# Fitting a nanobody to an acyl carrier protein

How can one binder cover greasy side chains and still satisfy the polar groups around them? That is the problem on this acyl carrier protein from Nocardioides sp., where a helix exposing Val44, Met47 and Leu48 lies near a loop bearing lysines. Structures and outcomes here are computed, not measured, with every effect resting on a model's assessment of the interface.

Target: MTDLTVKERIRAILADHAKLGTDATALSDTDDLYSAGMTSHASVTVMLACEDEWDIEFPQQMLKKSTFSSVGAIAEALAELEITDESVAS

Starting nanobody: QVQLQESGGGLVQAGDSLRLSCAASGRFIEVLEMGWFRQAPGKEREFVAASAWNGEYADSVKGRFTISRNNAKNTVYLQMNSLKPEDTAVYYCVALFYYEYSGGSSSDLLIYWGQGTQVTVSS

Folding the sequences together gives this model.
């Protein structure tokens, strides 16, 4: 029922906050978000939206632009914090 | 180590003005962008303003808040006019920077938050 995967929720956050020039659903998991138009301050807003979405706090070592460089990179950062499709499916 | 030092918070009445400042310091850093977020009690941190260009603002503060920056001092200012009780929050400075010696395309732009300064606007 919380029927969206982690990556689907990431794409929704990007659609709302990343200020991309393209449709976030058209991005591959590895497409570079900054090349697609996400600015540096938009990446901070995306980071905060992720923290809010999963009620987490990213550790300082993850607070860098590369962490938010793609759908895949964000998903990996979340997985390191134990936010995965398995952990949120309950 | 990078450090962000916010100042200028306090208790004021509705309609008053405050000016926040935030200085970034550290060896071998190049500060690219600075900005402000805020967090009201029981709410999520929200974007307030960024100095990346001619200033970007949240809709709720447009026309009342002005961001400016002194690049030589790596210092950003937030002039807050016509304050309202709903502006009550902890205001956090954020800096995006890289180390000058990192070089190359693998250099990563780092994100660092300040400790926050309390702004309380009473009616």
């Amino acid at each position: 029922m919380t029927d969206l995967t982690v990556k689907e929720r990431i794409r929704a956050i990007l659609a709302d906050h990343a200020k991309l020039g393209t449709d976030a659903t058209a991005l591959s998991d590895t497409d570079d978000l900054y090349s697609a138009g996400m600015t540096s301050h938009a990446s901070v807003t995306v980071m905060l939206a992720c923290e809010d979405e999963w009620d987490i706090e990213f550790p300082q070592q993850m607070l860098k632009k590369s962490t938010f460089s793609s759908v895949g990179a964000i998903a990996e950062a979340l997985a390191e914090l134990e936010i995965t499709d398995e952990s949120v499916a309950s | 180590q990078v450090q962000l030092q916010e100042s200028g918070g306090g208790l004021v009445q509705a309609g008053d003005s405050l000016r926040l400042s935030c200085a970034a310091s550290g060896r071998f850093i190049e500060v690219l962008e600075m900005g402000w977020f805020r967090q009201a009690p029981g709410k999520e941190r929200e974007f307030v303003a960024a100095s990346a260009w001619n200033g970007e603002y949240a809709d709720s503060v447009k026309g009342r808040f002005t961001i400016s920056r002194n690049n030589a001092k790596n210092t950003v200012y937030l002039q807050m006019n016509s304050l309202k009780p709903e502006d009550t929050a902890v205001y956090y400075c954020v800096a995006l920077f890289y180390y000058e010696y990192s070089g190359g395309s693998s250099s990563d732009l780092l994100i660092y938050w300040g400790q926050g300064t309390q702004v309380t606007v009473s009616s």

Numbering runs sequentially along each chain, without an antibody scheme. All mutations are in the nanobody, and each variant is made from and compared with the incumbent, the best design so far.

## CDR2 and the CDR3 backbone contacts

What do Ala50→Glu and Asp108→Pro do together? Ala50 rests against target His41, while Asp108 touches target Lys64 and hydrogen-bonds to Ser66. The variant ranks far lower and has no reliable pose. Proline cannot make aspartate's side-chain hydrogen bonds, which may matter, though the glutamate could also contribute.

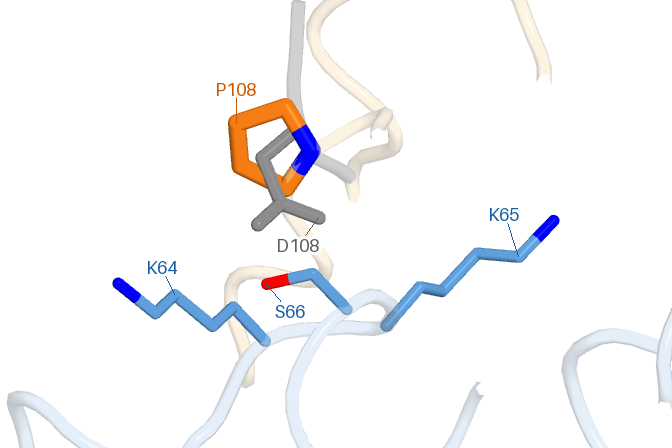
Asp108→Pro is overlaid on the incumbent's pose near Lys64, Lys65 and Ser66, with the old side chain gray, the new one orange and target residues blue. The close-ups each come from a single predicted structure, whose polar contacts are dashed; the text follows the consensus of the predictions, so the two can differ.

How about Asp108→Tyr with Leu110→His? Besides Asp108's bonds to target Ser66, this involves Leu110, which only grazes target Leu63 and Lys64. The pair is computed to be strongly unfavorable. No dependable pose emerges, but a bulky ring may be a poor substitute for a compact hydrogen-bond acceptor.

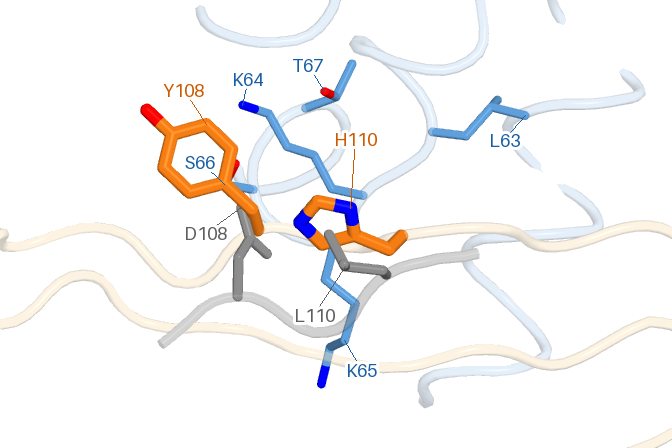
Asp108→Tyr and Leu110→His are overlaid on the incumbent's pose beside target residues Leu63 to Thr67.

What follows from Ala50→Tyr and Leu110→Asp? The alanine touches target His41, and the leucine skims Leu63 and Lys64. This variant ranks higher and becomes the incumbent. Tyr50 reaches target Ser40 as well as His41, and Asp110 forms a salt bridge with target Lys64. Added surface and charge pairing are both plausible causes.

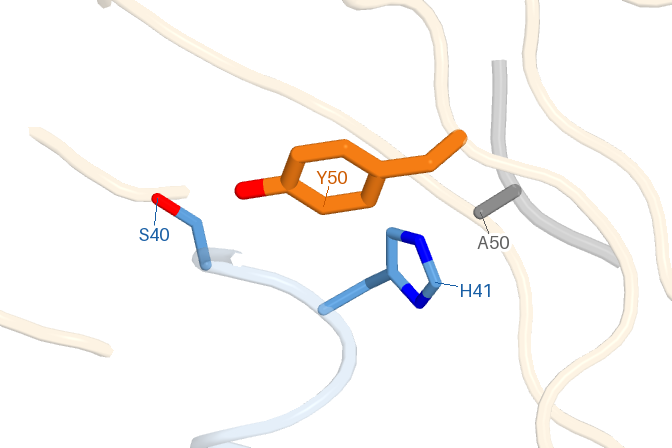
Ala50→Tyr is shown with target Ser40 and His41.

Can CDR3 take the charges of Leu109→Glu and Ile111→Lys? Leu109 pairs backbone to backbone with target Lys65. Ile111 packs against target Val44, Leu63 and Lys64, and its backbone bonds to Gln60 and Leu63. The mutations are predicted to destabilize the complex greatly, leaving its arrangement uncertain. Placing lysine among greasy side chains probably carries a desolvation cost.

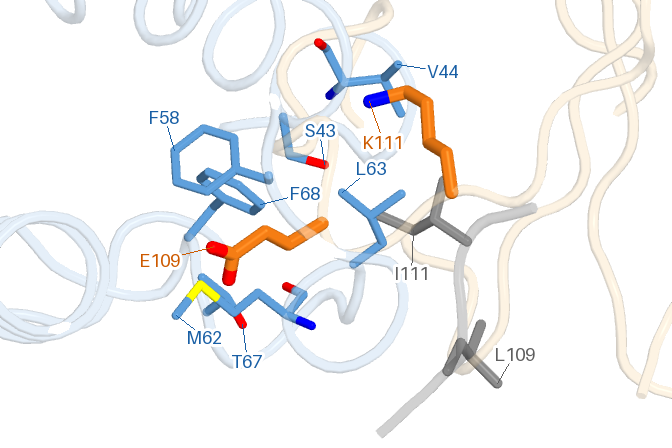
Ile111→Lys and Leu109→Glu are overlaid on the incumbent's pose near target Val44, Phe58, Met62, Leu63 and Phe68.

Do the uncharged mutations Tyr50→Ile and Ile111→Asn fit? Tyr50 covers target Ser40 and His41, and Ile111 lies against Val44 and Leu63. The variant ranks much worse, with no trustworthy pose. Asparagine may be too polar for Ile111's place, although losing the ring at 50 clouds that inference.

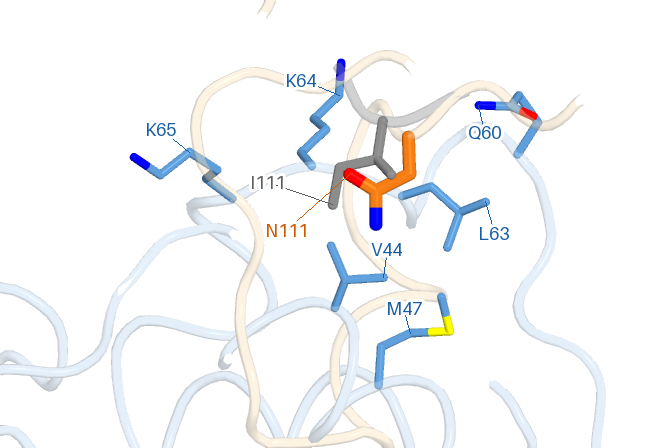
Ile111→Asn is overlaid on the incumbent's pose among target Val44, Met47, Gln60 and Leu63.

## Around target Ser40, His41 and Gln60

What happens with Tyr50→Ala, Leu96→Phe and Leu109→Ala? Tyr50 contacts target Ser40 and His41, while both leucines touch target Lys65. The combination is expected to help and takes over as incumbent, retaining Asp110.

Phe96 spans target Ser40, Val44 and Lys65, as Ile111 gives up Val44. Ala50 touches only His41, and Ala109 keeps the backbone bond to Lys65, which needs no long side chain. The broad phenyl ring is a likely contributor, but it is not tested alone.

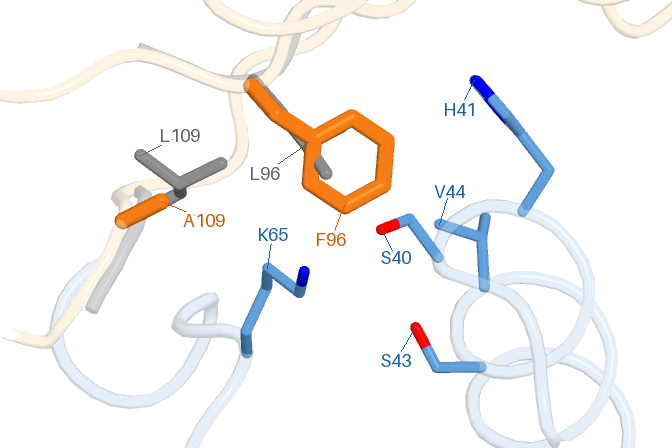
Leu96→Phe and Leu109→Ala are shown with target Ser40, His41, Val44 and Lys65.

Where do Glu56→Asp and Phe96→Asn lead? Glu56 now just brushes target Thr39 and His41, whereas Phe96 sits against Ser40, Val44 and Lys65. The result ranks far lower and cannot be placed with confidence. A small amide presumably covers valine less well than a nonpolar ring does.

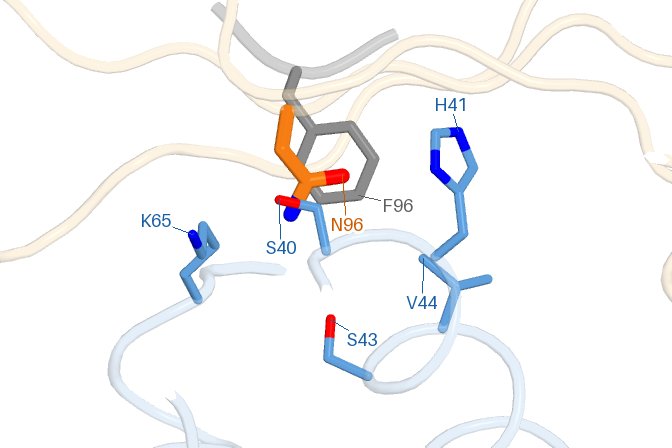
Phe96→Asn is shown near target Ser40, His41, Val44 and Lys65.

What is the effect of Ala50→Gln with Tyr112→Asp? Ala50 meets target His41, and Tyr112 leans on target Gln60. These mutations are expected to hurt badly. Without a credible pose, either lost tyrosine packing or an ill-fitting glutamine could be responsible.

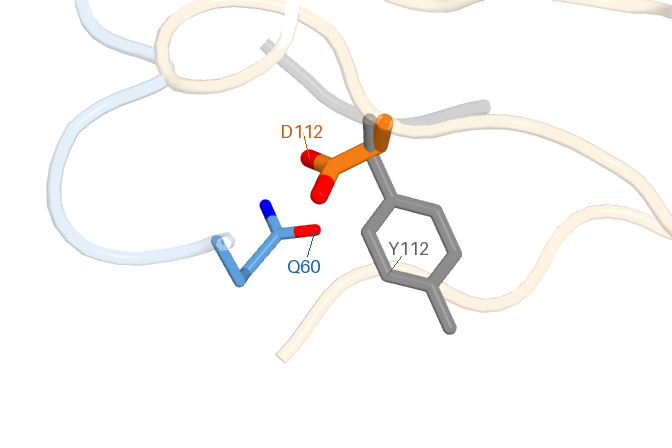
Tyr112→Asp is overlaid on the incumbent's pose beside target Gln60.

Suppose the mutations are Glu56→Tyr and Tyr112→Asn? The glutamate lightly touches target Thr39 and His41, and the tyrosine contacts Gln60. The pair is computed to be highly unfavorable, and the pose is unresolved. Asparagine is neutral, so added charge is unlikely to be the whole difficulty at 112.

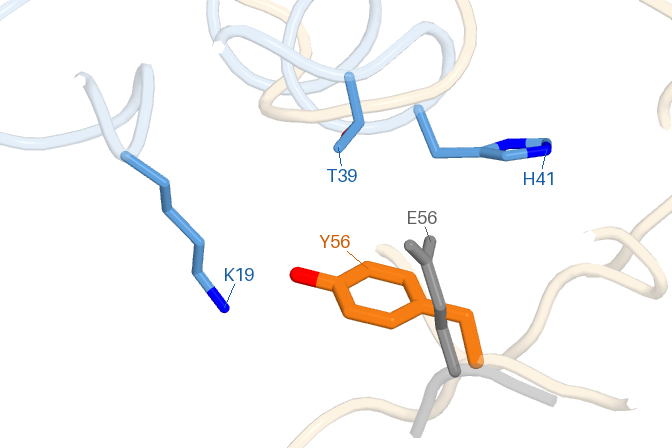
Glu56→Tyr is overlaid on the incumbent's pose near target Lys19, Thr39 and His41.

How do Glu56→Asp, Asp108→Tyr and Tyr112→Asn fare? They replace a faint contact with target Thr39 and His41, hydrogen bonds to Ser66 and packing against Gln60, respectively. The variant ranks far worse and yields no firm pose. Each mutation has already appeared in a poorly ranked variant, so their shares cannot be separated.

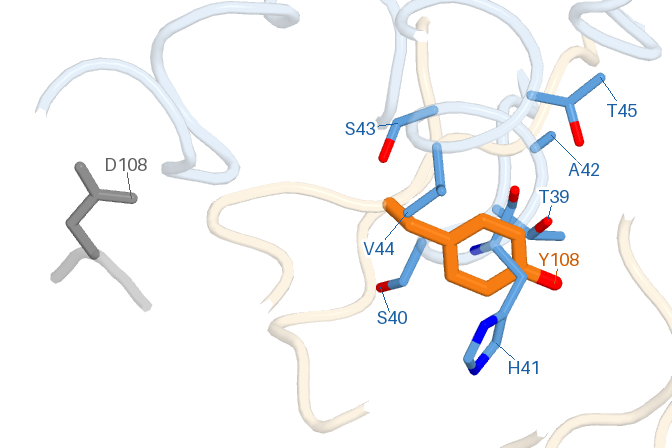
Asp108→Tyr is overlaid on the incumbent's pose, with target residues Thr39 to Thr45 drawn.

## CDR3 and its neighbors

What comes of Phe96→Val and Tyr112→Asp? Phe96 lies across target Ser40, Val44 and Lys65, with Tyr112 against Gln60. A large destabilization is predicted. Val96 reaches only Lys65, and Asp112 scarcely meets Gln60. Ile111 regains target Val44 but loses its backbone bond to Gln60, suggesting that the shorter side chains leave CDR3 less well seated.

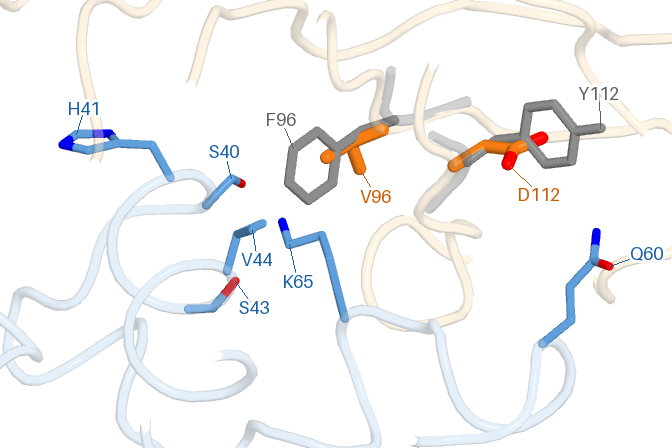
Phe96→Val and Tyr112→Asp are shown with target Ser40, Val44, Gln60 and Lys65.

And Phe96→Met, Ala109→Gly and Asp110→Asn? Phe96 and Ala109 both touch target Lys65, the ring also covering Ser40 and Val44. In this incumbent, Asp110 only grazes target Leu63 and Lys64. The trio ranks much lower.

Met96 retains just Ser40, Gly109 keeps its backbone bond but no packing, and Asn110 remains peripheral. Ile111 recovers target Val44, while Asp108 stops packing against Ser66. Thinner packing, a floppier loop and the lost negative charge could all contribute.

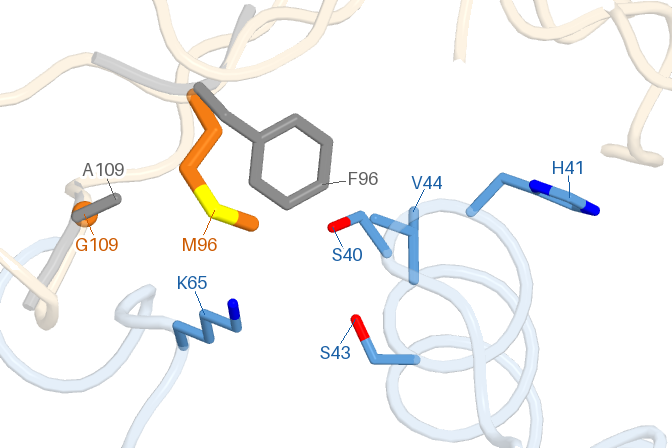
Phe96→Met and Ala109→Gly are shown near target Ser40, Val44 and Lys65.

How does the interface respond to Ile111→Val and Tyr112→Arg? Ile111 packs against target Leu63 and Lys64, and both residues engage Gln60. The change is expected to hurt considerably. Val111 holds Leu63 and Lys64 but loses the backbone bond to Gln60, and Arg112 finds no lasting partner. Releasing Gln60 is the likely cost.

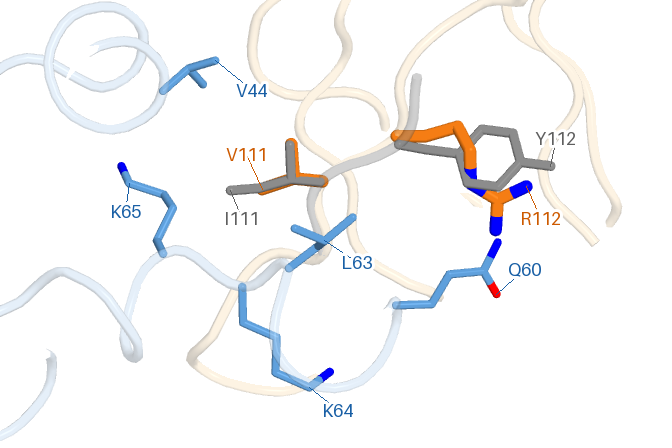
Ile111→Val and Tyr112→Arg are shown with target Val44, Gln60, Leu63 and Lys64.

What about Gly55→Glu with Phe96→Leu? Gly55 has no persistent target contact, and Phe96 touches Ser40, Val44 and Lys65. The variant ranks lower. Glu55 stays unengaged, and Leu96 keeps Ser40 and Lys65 but misses Val44. Ile111 picks up that valine, and the nanobody's Glu33 gains contacts with target Ser40 and His41, apparently without compensating. This fits a preference for phenylalanine, though replacing glycine may also strain CDR2.

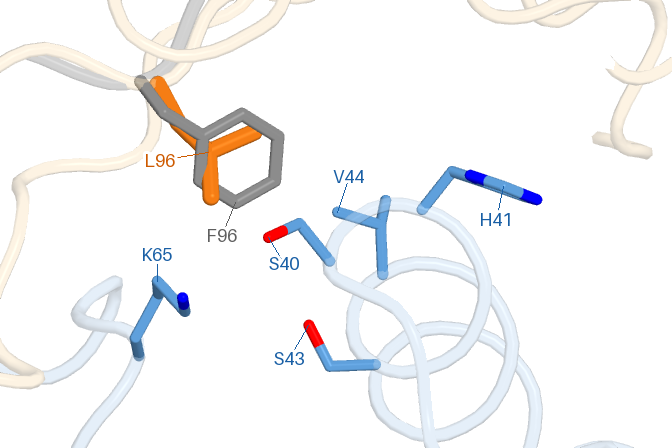
Phe96→Leu is shown with target Ser40, His41, Val44 and Lys65.

Is there room for Gly35→Ala, Asp110→Asn and Ile111→Leu? Gly35 makes no regular target contact, Asp110 skims target Leu63 and Lys64, and Ile111 packs against both. The set is computed to be very unfavorable. Ala35 brushes target His41, Asn110 stays marginal, and Leu111 trades Lys64 for Val44 while keeping its backbone bonds. These modest shifts do not readily explain so large a drop.

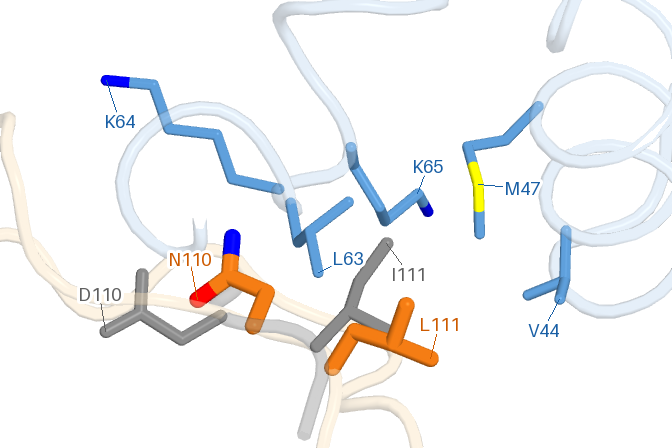
Ile111→Leu and Asp110→Asn are shown near target Val44, Met47, Leu63 and Lys64.

What do Tyr99→His and Ser102→Gly do? Neither original residue touches the target consistently. The pair is predicted to stabilize the complex and becomes the incumbent. The new residues also stay clear of the target, but Glu33 gains packing against target Ser40 and a salt bridge with Lys65, while Ala109 stops packing against that lysine. The effect is presumably indirect, perhaps through the shape of CDR3.

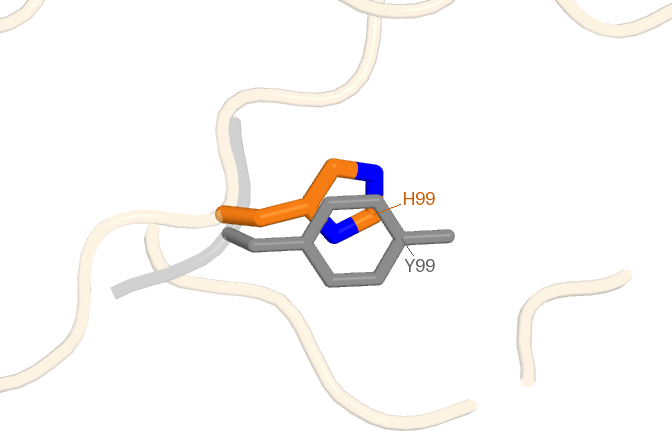
Tyr99→His is shown, with no target residue near enough to draw.

## What the target wants

This last variant is the best overall and ranks far higher than the start, with a confidently predicted interface. It carries Leu96→Phe, Tyr99→His, Ser102→Gly, Leu109→Ala and Leu110→Asp.

Final nanobody: QVQLQESGGGLVQAGDSLRLSCAASGRFIEVLEMGWFRQAPGKEREFVAASAWNGEYADSVKGRFTISRNNAKNTVYLQMNSLKPEDTAVYYCVAFFYHEYGGGSSSDADIYWGQGTQVTVSS

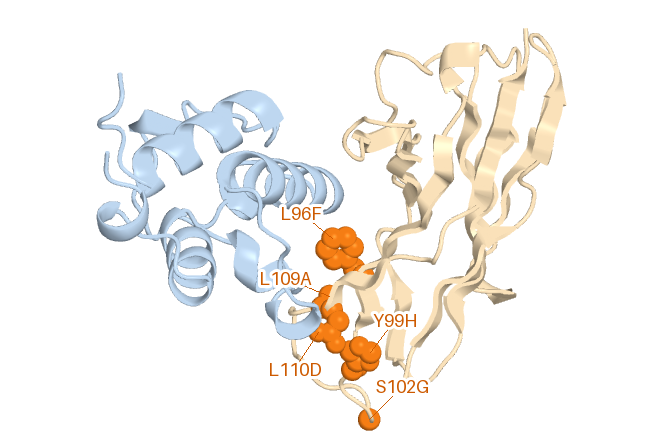
The final complex has the target in pale blue, the nanobody in pale orange and side chains that differ from the start as orange spheres.

The predictions favor nonpolar cover for the target's helix. The nanobody's Phe96 spans target Ser40, Val44 and Lys65. Framework residues Phe37 and Trp113 share the target's Val44, Met47 and Leu48 patch, and Phe47 joins Ala50 against target His41. Those framework positions are never varied.

Along the polar edge, the models favor acidic partners: Glu33 for target Ser40 and Lys65, Asp108 for Ser66, and Asp110 for Lys64, although that salt bridge comes and goes. Alanine suffices at 109, where the backbone bonds to target Lys65. Ile111 and Tyr112 hold the region around target Leu63 and Gln60.

The predictions argue against small or polar residues at 96, removing the acid at 108 or 110, and replacing Ile111 or Tyr112, even conservatively at 111. Because every variant combines mutations, these preferences remain inferences.